The target is the exodeoxyribonuclease 7 small subunit from Alphaproteobacteria.

Target sequence: MNENKKKDISFEEAMKDLEKIVEELNNGDLDLEKAINAYEKGVVLKNICEEKLKNAKERVEKIKPDDLEKV

Starting antibody Fv, numbered sequentially along each chain: VH: EVKLEESGGGLVQPGRSMKLSCVASGFDSDLIIMNWVRQSPEKGLEWIAQIIDLPPYRETYYSDSVKGRFTISRDDSKSSVYLQMKNLRSEDMGIYYCTWEEIGSINWGQGTSVTVSS VL: DVVMTQTPLSLPVSLGDQASISCRSSQSLLDSDGHNELHWYLQKPGQSPKLLIHRASNRASGVPDRFSGSGSGTDFTLKISRVEAEDLGVYFCSQQLQYPYTFGGGTKLELK

In silico complex, binder last:
């Protein structure tokens, strides 16, 4: 895929983008339609962050030897 | 109102490939979260794949039953979602629906039938 | 995977009856924000499923108020206060808390 030298977007980068959306919502300058749109994007981005965190936890749980053996 | 129309189904032999399309119309917001779900008599409703397209983010998720064989994708116009199915098996037979979800709303297409038969 | 179990498999009713359908999940569906990611659908013959209830208790747009959802965690109930002919079909519950999303096996609401 020619577009596929894309960088993997990190959890930290996703969190920064989420924080920007939260700041935008707290600003209070958005009209109703823009506020609803920003909120919806924030919900989606939150889910992305949670999945990235879950995947990172699973990788850590697989680290051996026995210092992190998981149930 | 949003309408989703699937196409590309039909009869296919095991081991072969097939590409499904879903065309969306009537929407007034970005199509961010799209899924494929299939329905069969043996397994009922089964979620297959999801694409989340929120630039610069494009995230895909797959059920284990199709991971490595199926690929969900979108076109650049963002009006269509695809499901590329490779190495089809008899257990992949069913009606395939595309869905679009947003908070409080999940829209389903009418489905396209996939029959896997030797 | 989260297993979704519906009871009964078939629910014969007369028009005007109250109907109650149960859905139980193998683990809690409560998300970090306190929402239950449990949804109910109705599928009529020859049609695709249509959303009735999202997040356990919220009716989707256009769904009559005779439909109500309740429950939390692992036990959920869909109630129809007065069954009408248009309510007949197969009802599914679904969880969308974690991948893979999973569905119950369905409950057929049919006339006696």

All structures and outcomes described here are computational predictions, and none has been measured in the laboratory.

## Trial 1: Heavy-chain positions 54 and 56

The heavy-chain mutations L54Y/P56I are predicted to be deleterious. In the starting design, CDR-H2 residue Leu54 lies against Lys41, Val44 and Leu45 on a target helix, while Pro56 contacts target Ile9. The variant cannot be placed reliably. Tyrosine may be too bulky, or removing proline may disturb the loop, and the starting design remains the parent sequence.

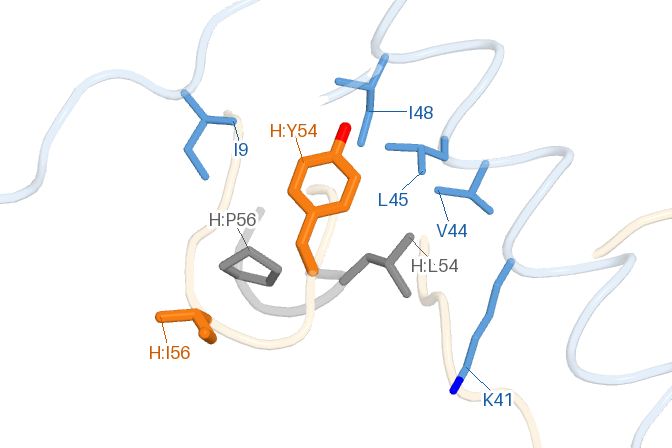
Heavy-chain L54Y/P56I is overlaid on the earlier pose near target Ile9, Lys41, Val44 and Leu45, with old side chains gray, new ones orange and target residues blue. In every panel, a dashed line is a polar contact in that particular model; the text counts only contacts that most of the models share.

## Trial 2: Heavy-chain position 59 and CDR-L3

Combining heavy-chain E59W with light-chain Q98Y/Y99H is computed to be unfavorable. Heavy-chain Glu59 contacts target Ile48 and forms a salt bridge with Lys52, which tryptophan cannot reproduce. Light-chain Gln98 grazes target Lys54, and Tyr99 rests against target Glu51. The variant's binding mode is uncertain, so the lost charge is only one possible cause.

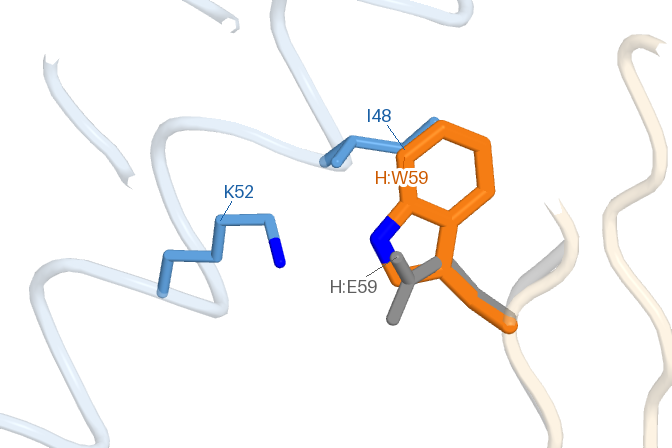
Heavy-chain E59W is superimposed on the earlier pose beside target Ile48 and Lys52.

## Trial 3: Heavy-chain positions 102 and 103

With heavy-chain E102R/I103N, the antibody is predicted to bind more tightly. In CDR-H3, Glu102 sits close to the like-charged target Glu40, whereas Arg102 forms a salt bridge with it. Asn103 exchanges isoleucine's packing against target Tyr39, Glu40 and Val43 for a hydrogen bond to Glu40. Turning repulsion into attraction plausibly helps, although neither mutation is tested alone. Both enter the parent sequence.

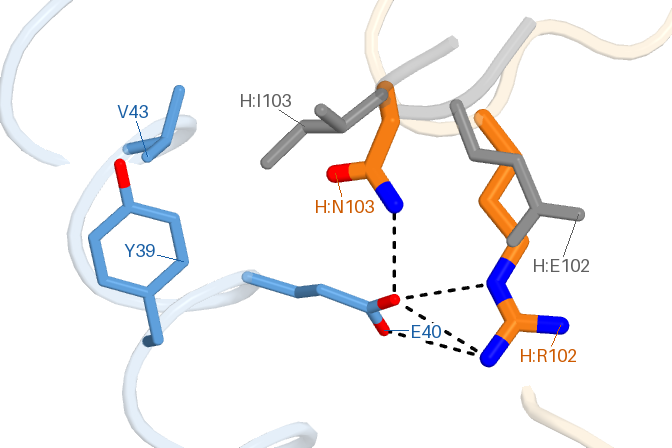
Heavy-chain E102R/I103N is shown with target Tyr39, Glu40 and Val43.

## Trial 4: Heavy-chain position 54 and light-chain positions 33 and 96

Heavy-chain L54I together with light-chain D33S/Q96H is predicted to be harmful. Heavy-chain Leu54 contacts target Lys41, Val44 and Leu45, but in this parent sequence light-chain Asp33 only brushes target Tyr39, and Gln96 has no consistent partner. No dependable complex emerges for the variant, and the old contacts do not identify the cause.

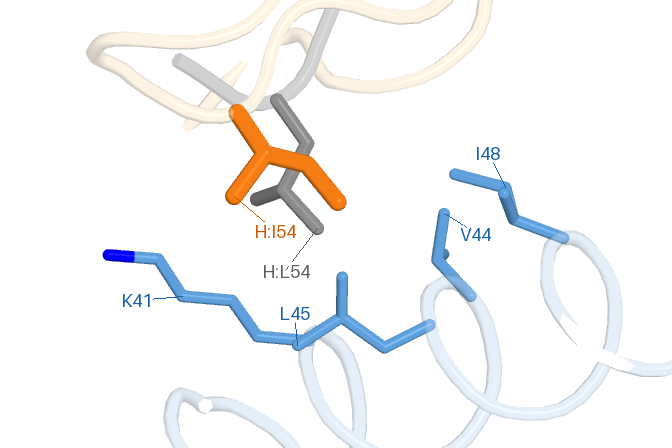
Heavy-chain L54I is shown near target Lys41, Val44, Leu45 and Ile48.

## Trial 5: Heavy-chain positions 52, 58 and 102

The heavy-chain I52F/R58H/R102E variant is expected to be a much weaker binder. Ile52 lies against target Ile48, where phenylalanine may not fit, and Arg58 makes only glancing contact with target Asn4. Restoring Glu102 removes the arginine that pairs with target Glu40 and could revive the repulsion. These explanations are tentative because the variant's position is unresolved.

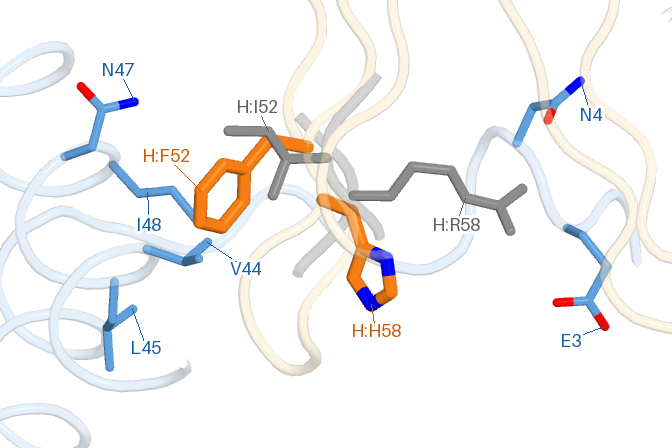
Heavy-chain I52F/R58H is overlaid on the earlier pose near target Asn4, Val44 and Ile48.

## Trial 6: Heavy-chain positions 54 to 56

Heavy-chain L54I/P55D/P56E is predicted to be beneficial. Ile54 retains leucine's contacts with target Lys41, Val44 and Leu45, so isoleucine can be accommodated here. Pro55 has no steady partner, whereas Asp55 forms a salt bridge with target Lys41 and a backbone hydrogen bond to Lys6, despite approaching the like-charged Asp17. Glu56 replaces proline's faint contact with target Ile9 with a backbone-to-backbone hydrogen bond to Lys7.

The pose also shifts. Heavy-chain Arg58 gains its own backbone bond to target Lys7, while heavy-chain Tyr57 gains contact with target Glu13 and gives up its interactions with Ala14 and Asp17. Proline lacks a backbone NH and restricts conformation, so removing two may let CDR-H2 pair with the target's N-terminal loop. All three mutations are carried forward.

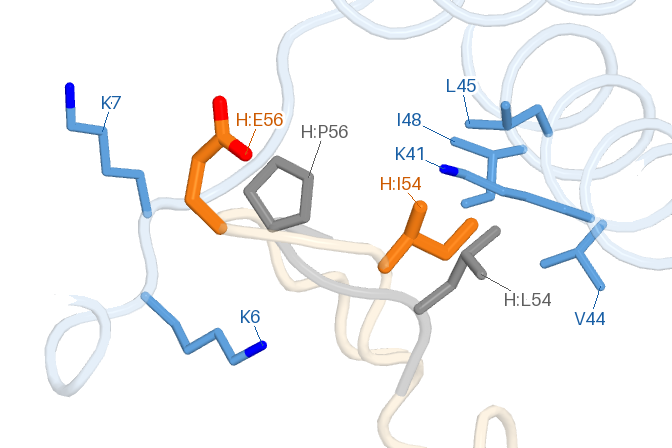
Heavy-chain L54I/P56E is shown with target Lys6, Lys7, Lys41, Val44 and Leu45.

## Trial 7: Heavy-chain position 32 and light-chain position 33

Heavy-chain I32N with light-chain D33V is predicted to be neutral. Heavy-chain Asn32 trades isoleucine's contact with target Val44 for hydrogen bonds to Asn37 and Glu40. Light-chain Val33 loses the salt bridge that aspartate now makes with target Lys46. As the pose shifts, heavy-chain Arg102 gains a bond to target Asn37, heavy-chain Ile33 and Ile54 leave target Val44, and light-chain Ser32 loses its bond to target Lys46. Gains and losses may cancel, and the parent sequence is retained.

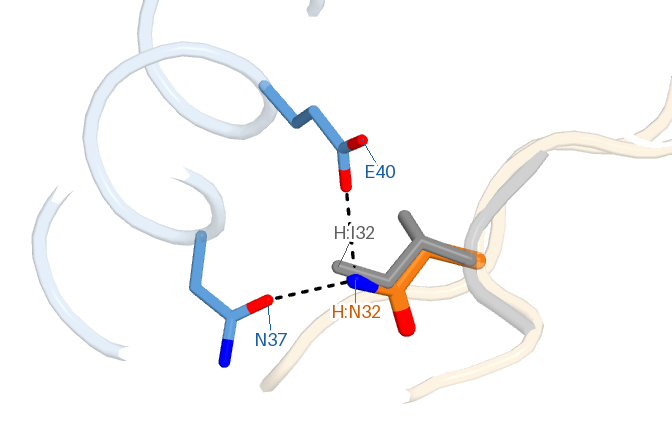
Heavy-chain I32N is shown beside target Asn37 and Glu40, with the old binder overlaid on the new pose.

## Trial 8: Heavy-chain positions 32 and 57 and light-chain position 32

A variant carrying heavy-chain I32T/Y57G and light-chain S32T is predicted to bind far more weakly. Heavy-chain Ile32 contacts target Val44, heavy-chain Tyr57 spans target Lys7, Ile9 and Glu13, and light-chain Ser32 hydrogen-bonds to target Lys46. Glycine removes the entire aromatic side chain, making it the likeliest cause, although no reliable model of the complex supports that inference.

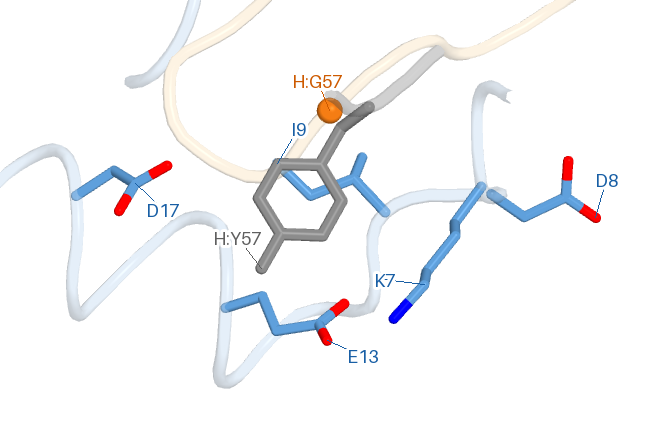
Heavy-chain Y57G is laid onto the earlier pose near target Lys7, Ile9 and Glu13.

## Trial 9: Light-chain position 33

On its own, light-chain D33T is predicted to be harmless. Threonine gives up aspartate's salt bridge with target Lys46 and finds no lasting replacement. The bridge therefore appears to contribute little, perhaps because water solvates the separated charges about as well as they stabilize each other. The parent sequence keeps Asp33.

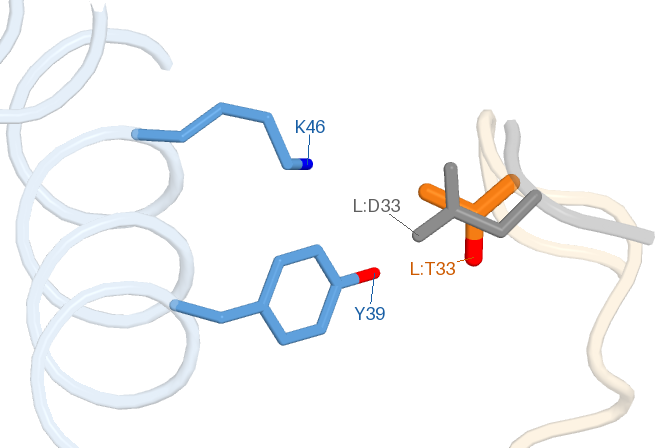
Light-chain D33T is shown near target Tyr39 and Lys46.

## Trial 10: Heavy-chain position 52 and light-chain position 99

Pairing heavy-chain I52H with light-chain Y99K is computed to be strongly unfavorable, and the variant has no well-defined placement. Histidine puts a polar ring where isoleucine meets the hydrophobic target Ile48. Lysine could in principle attract target Glu51, but lacks the flat surface that tyrosine presents to it. Either mutation could be responsible.

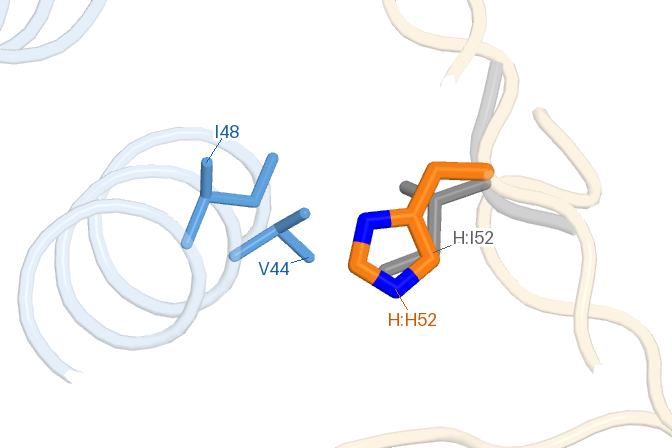
Heavy-chain I52H is shown with target Val44 and Ile48.

## Trial 11: Heavy-chain positions 53 and 57

Heavy-chain D53Q/Y57H is expected to give a weaker binder. Gln53 contacts target Lys6 as aspartate does, but His57 keeps only target Ile9 of tyrosine's three partners, losing Lys7 and Glu13. Heavy-chain Asp55 no longer sits near target Asp17, yet any relief is insufficient. The smaller ring's reduced coverage is a plausible explanation.

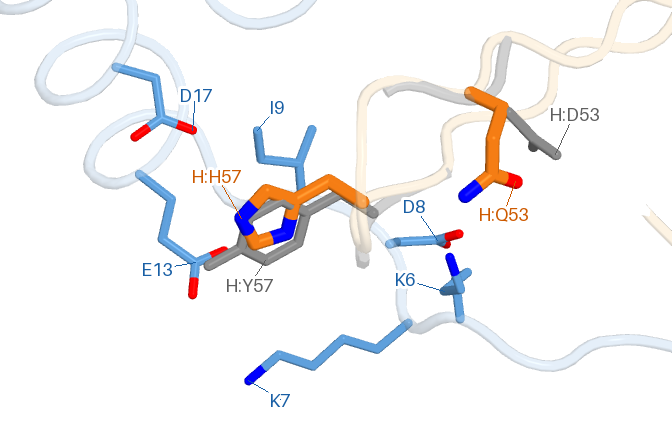
Heavy-chain D53Q/Y57H is shown with target Lys6, Lys7, Ile9 and Glu13.

## Trial 12: Heavy-chain position 33

The single heavy-chain mutation I33W is predicted to be highly deleterious. Ile33 in CDR-H1 lies against target Val44, and with tryptophan in its place the complex cannot be modelled with confidence. Both residues are hydrophobic, so size and shape are the probable problem: the indole ring may crowd the target helix or neighboring antibody loops.

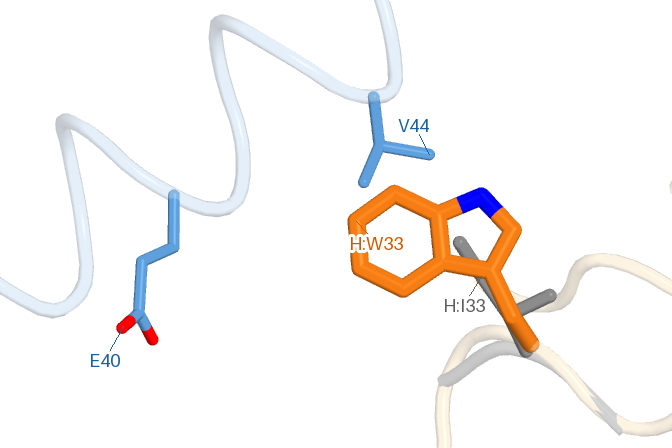
Heavy-chain I33W is superimposed on the earlier pose near target Glu40 and Val44.

## Trial 13: Light-chain positions 32, 98 and 99

Light-chain S32R/Q98E/Y99I is predicted to be very harmful. Arg32 replaces serine's hydrogen bond to target Lys46 with packing and a salt bridge at Glu50. Glu98 turns a marginal contact with target Lys54 into another salt bridge, and heavy-chain Glu59 gains a bond to the backbone of target Ile9. Light-chain Ile99, however, loses tyrosine's contact with target Glu51. That loss may matter, but the contacts do not readily explain so large a decline.

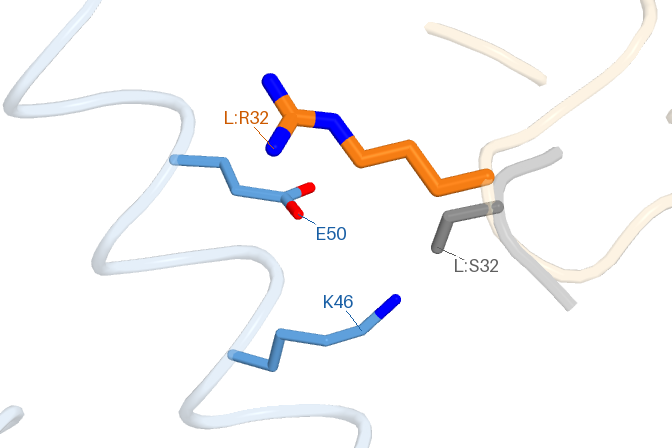
Light-chain S32R is shown with target Lys46 and Glu50.

## Trial 14: Heavy-chain position 53

Heavy-chain D53L alone is predicted to be strongly beneficial. Leucine contacts target Lys6 just as aspartate does, and may better suit the aliphatic part of that side chain. The contacts change elsewhere: heavy-chain Leu31 settles against target Glu40, Lys41 and Val44, while heavy-chain Ile32, Ile33 and Ile54 lose contact with Val44. The benefit may thus come partly from repacking along the helix. Leu53 joins the parent sequence.

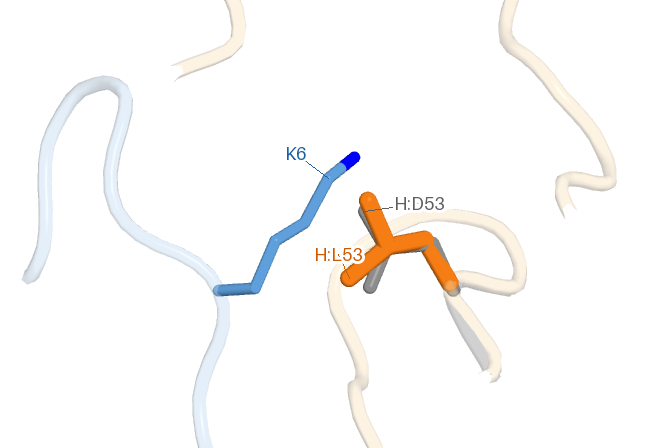
Heavy-chain D53L is shown beside target Lys6.

## Trial 15: Heavy-chain position 53 and light-chain position 33

With heavy-chain L53D and light-chain D33S, the antibody is predicted to bind much more weakly. Heavy-chain Asp53 keeps contact with target Lys6 and even forms a salt bridge, but the repacking reverses: heavy-chain Leu31 withdraws, and Ile32, Ile33 and Ile54 return to target Val44. Light-chain Ser33 loses the bridge to target Lys46. Since that loss is tolerated in trial 9, removing Leu53 is the more likely cause.

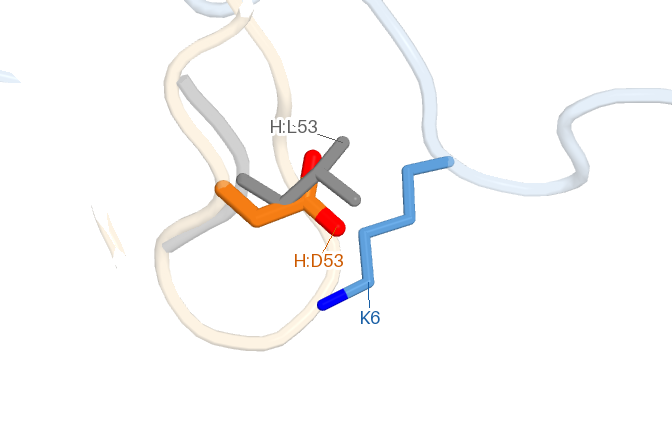
Heavy-chain L53D is shown next to target Lys6.

## Trial 16: Heavy-chain positions 30 and 57

Heavy-chain D30L/Y57K is computed to be highly unfavorable. Leucine cannot reproduce the side-chain hydrogen bonding available to Asp30, which bonds to target Asn37. Lysine replaces the ring lying across target Lys7, Ile9 and Glu13 with a flexible positive chain that Lys7 might repel. No convincing bound arrangement is found, and the two effects cannot be separated.

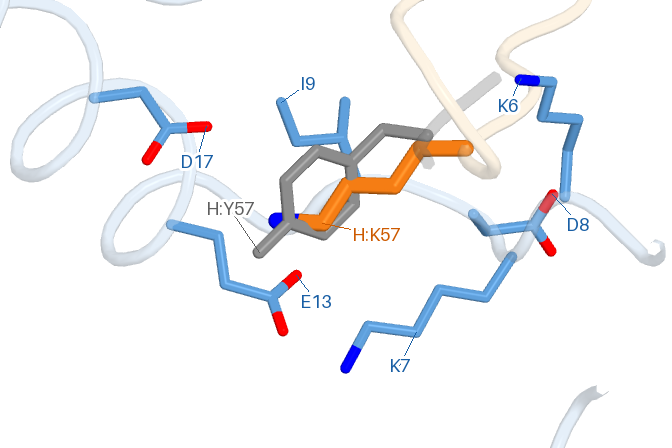
Heavy-chain Y57K is overlaid on the earlier pose near target Lys7, Ile9 and Glu13.

## The resulting design and the target's preferences

The best design is that of trial 14, which carries heavy-chain D53L/L54I/P55D/P56E/E102R/I103N and an unchanged light chain. Its interface is modelled with confidence, and it is expected to be a much stronger binder than the starting design.

Final sequence: VH: EVKLEESGGGLVQPGRSMKLSCVASGFDSDLIIMNWVRQSPEKGLEWIAQIILIDEYRETYYSDSVKGRFTISRDDSKSSVYLQMKNLRSEDMGIYYCTWERNGSINWGQGTSVTVSS VL: DVVMTQTPLSLPVSLGDQASISCRSSQSLLDSDGHNELHWYLQKPGQSPKLLIHRASNRASGVPDRFSGSGSGTDFTLKISRVEAEDLGVYFCSQQLQYPYTFGGGTKLELK

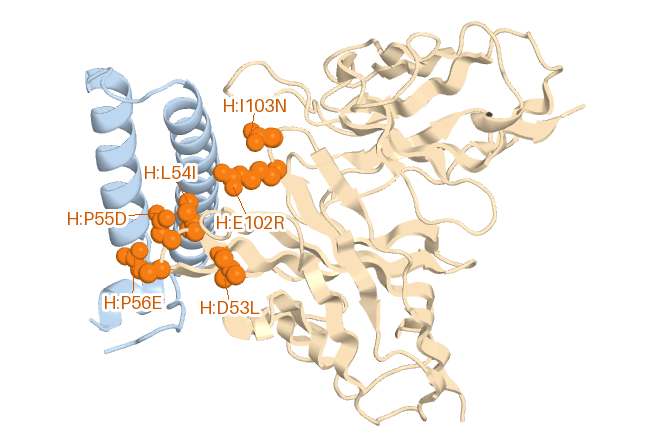
The final complex is shown with the target in pale blue, the binder in pale orange and side chains that differ from the start as orange spheres.

The predictions favor an interface carried mainly by the heavy chain. Aliphatic residues at heavy-chain positions 31, 52 and 54 cover target Val44, Leu45 and Ile48. Along the target's N-terminal loop, the favored arrangement has heavy-chain Leu53 against Lys6, backbone hydrogen bonds from heavy-chain positions 55, 56 and 58, and the ring of heavy-chain Tyr57 across Lys7, Ile9 and Glu13. Leu53 is the only improvement isolated by a single mutation.

Around this core, the favored design places heavy-chain Arg102 and Asn103 at target Glu40, heavy-chain Asp55 and Glu59 opposite target Lys41 and Lys52, and light-chain Tyr99 against target Glu51. Light-chain position 33 appears permissive.

The predictions disfavor tryptophan at heavy-chain position 33 and, on evidence from combined mutations, rings at heavy-chain position 52, an acid facing target Glu40, and replacement of heavy-chain Tyr57 or light-chain Tyr99. They also caution against adding salt bridges at the expense of packing.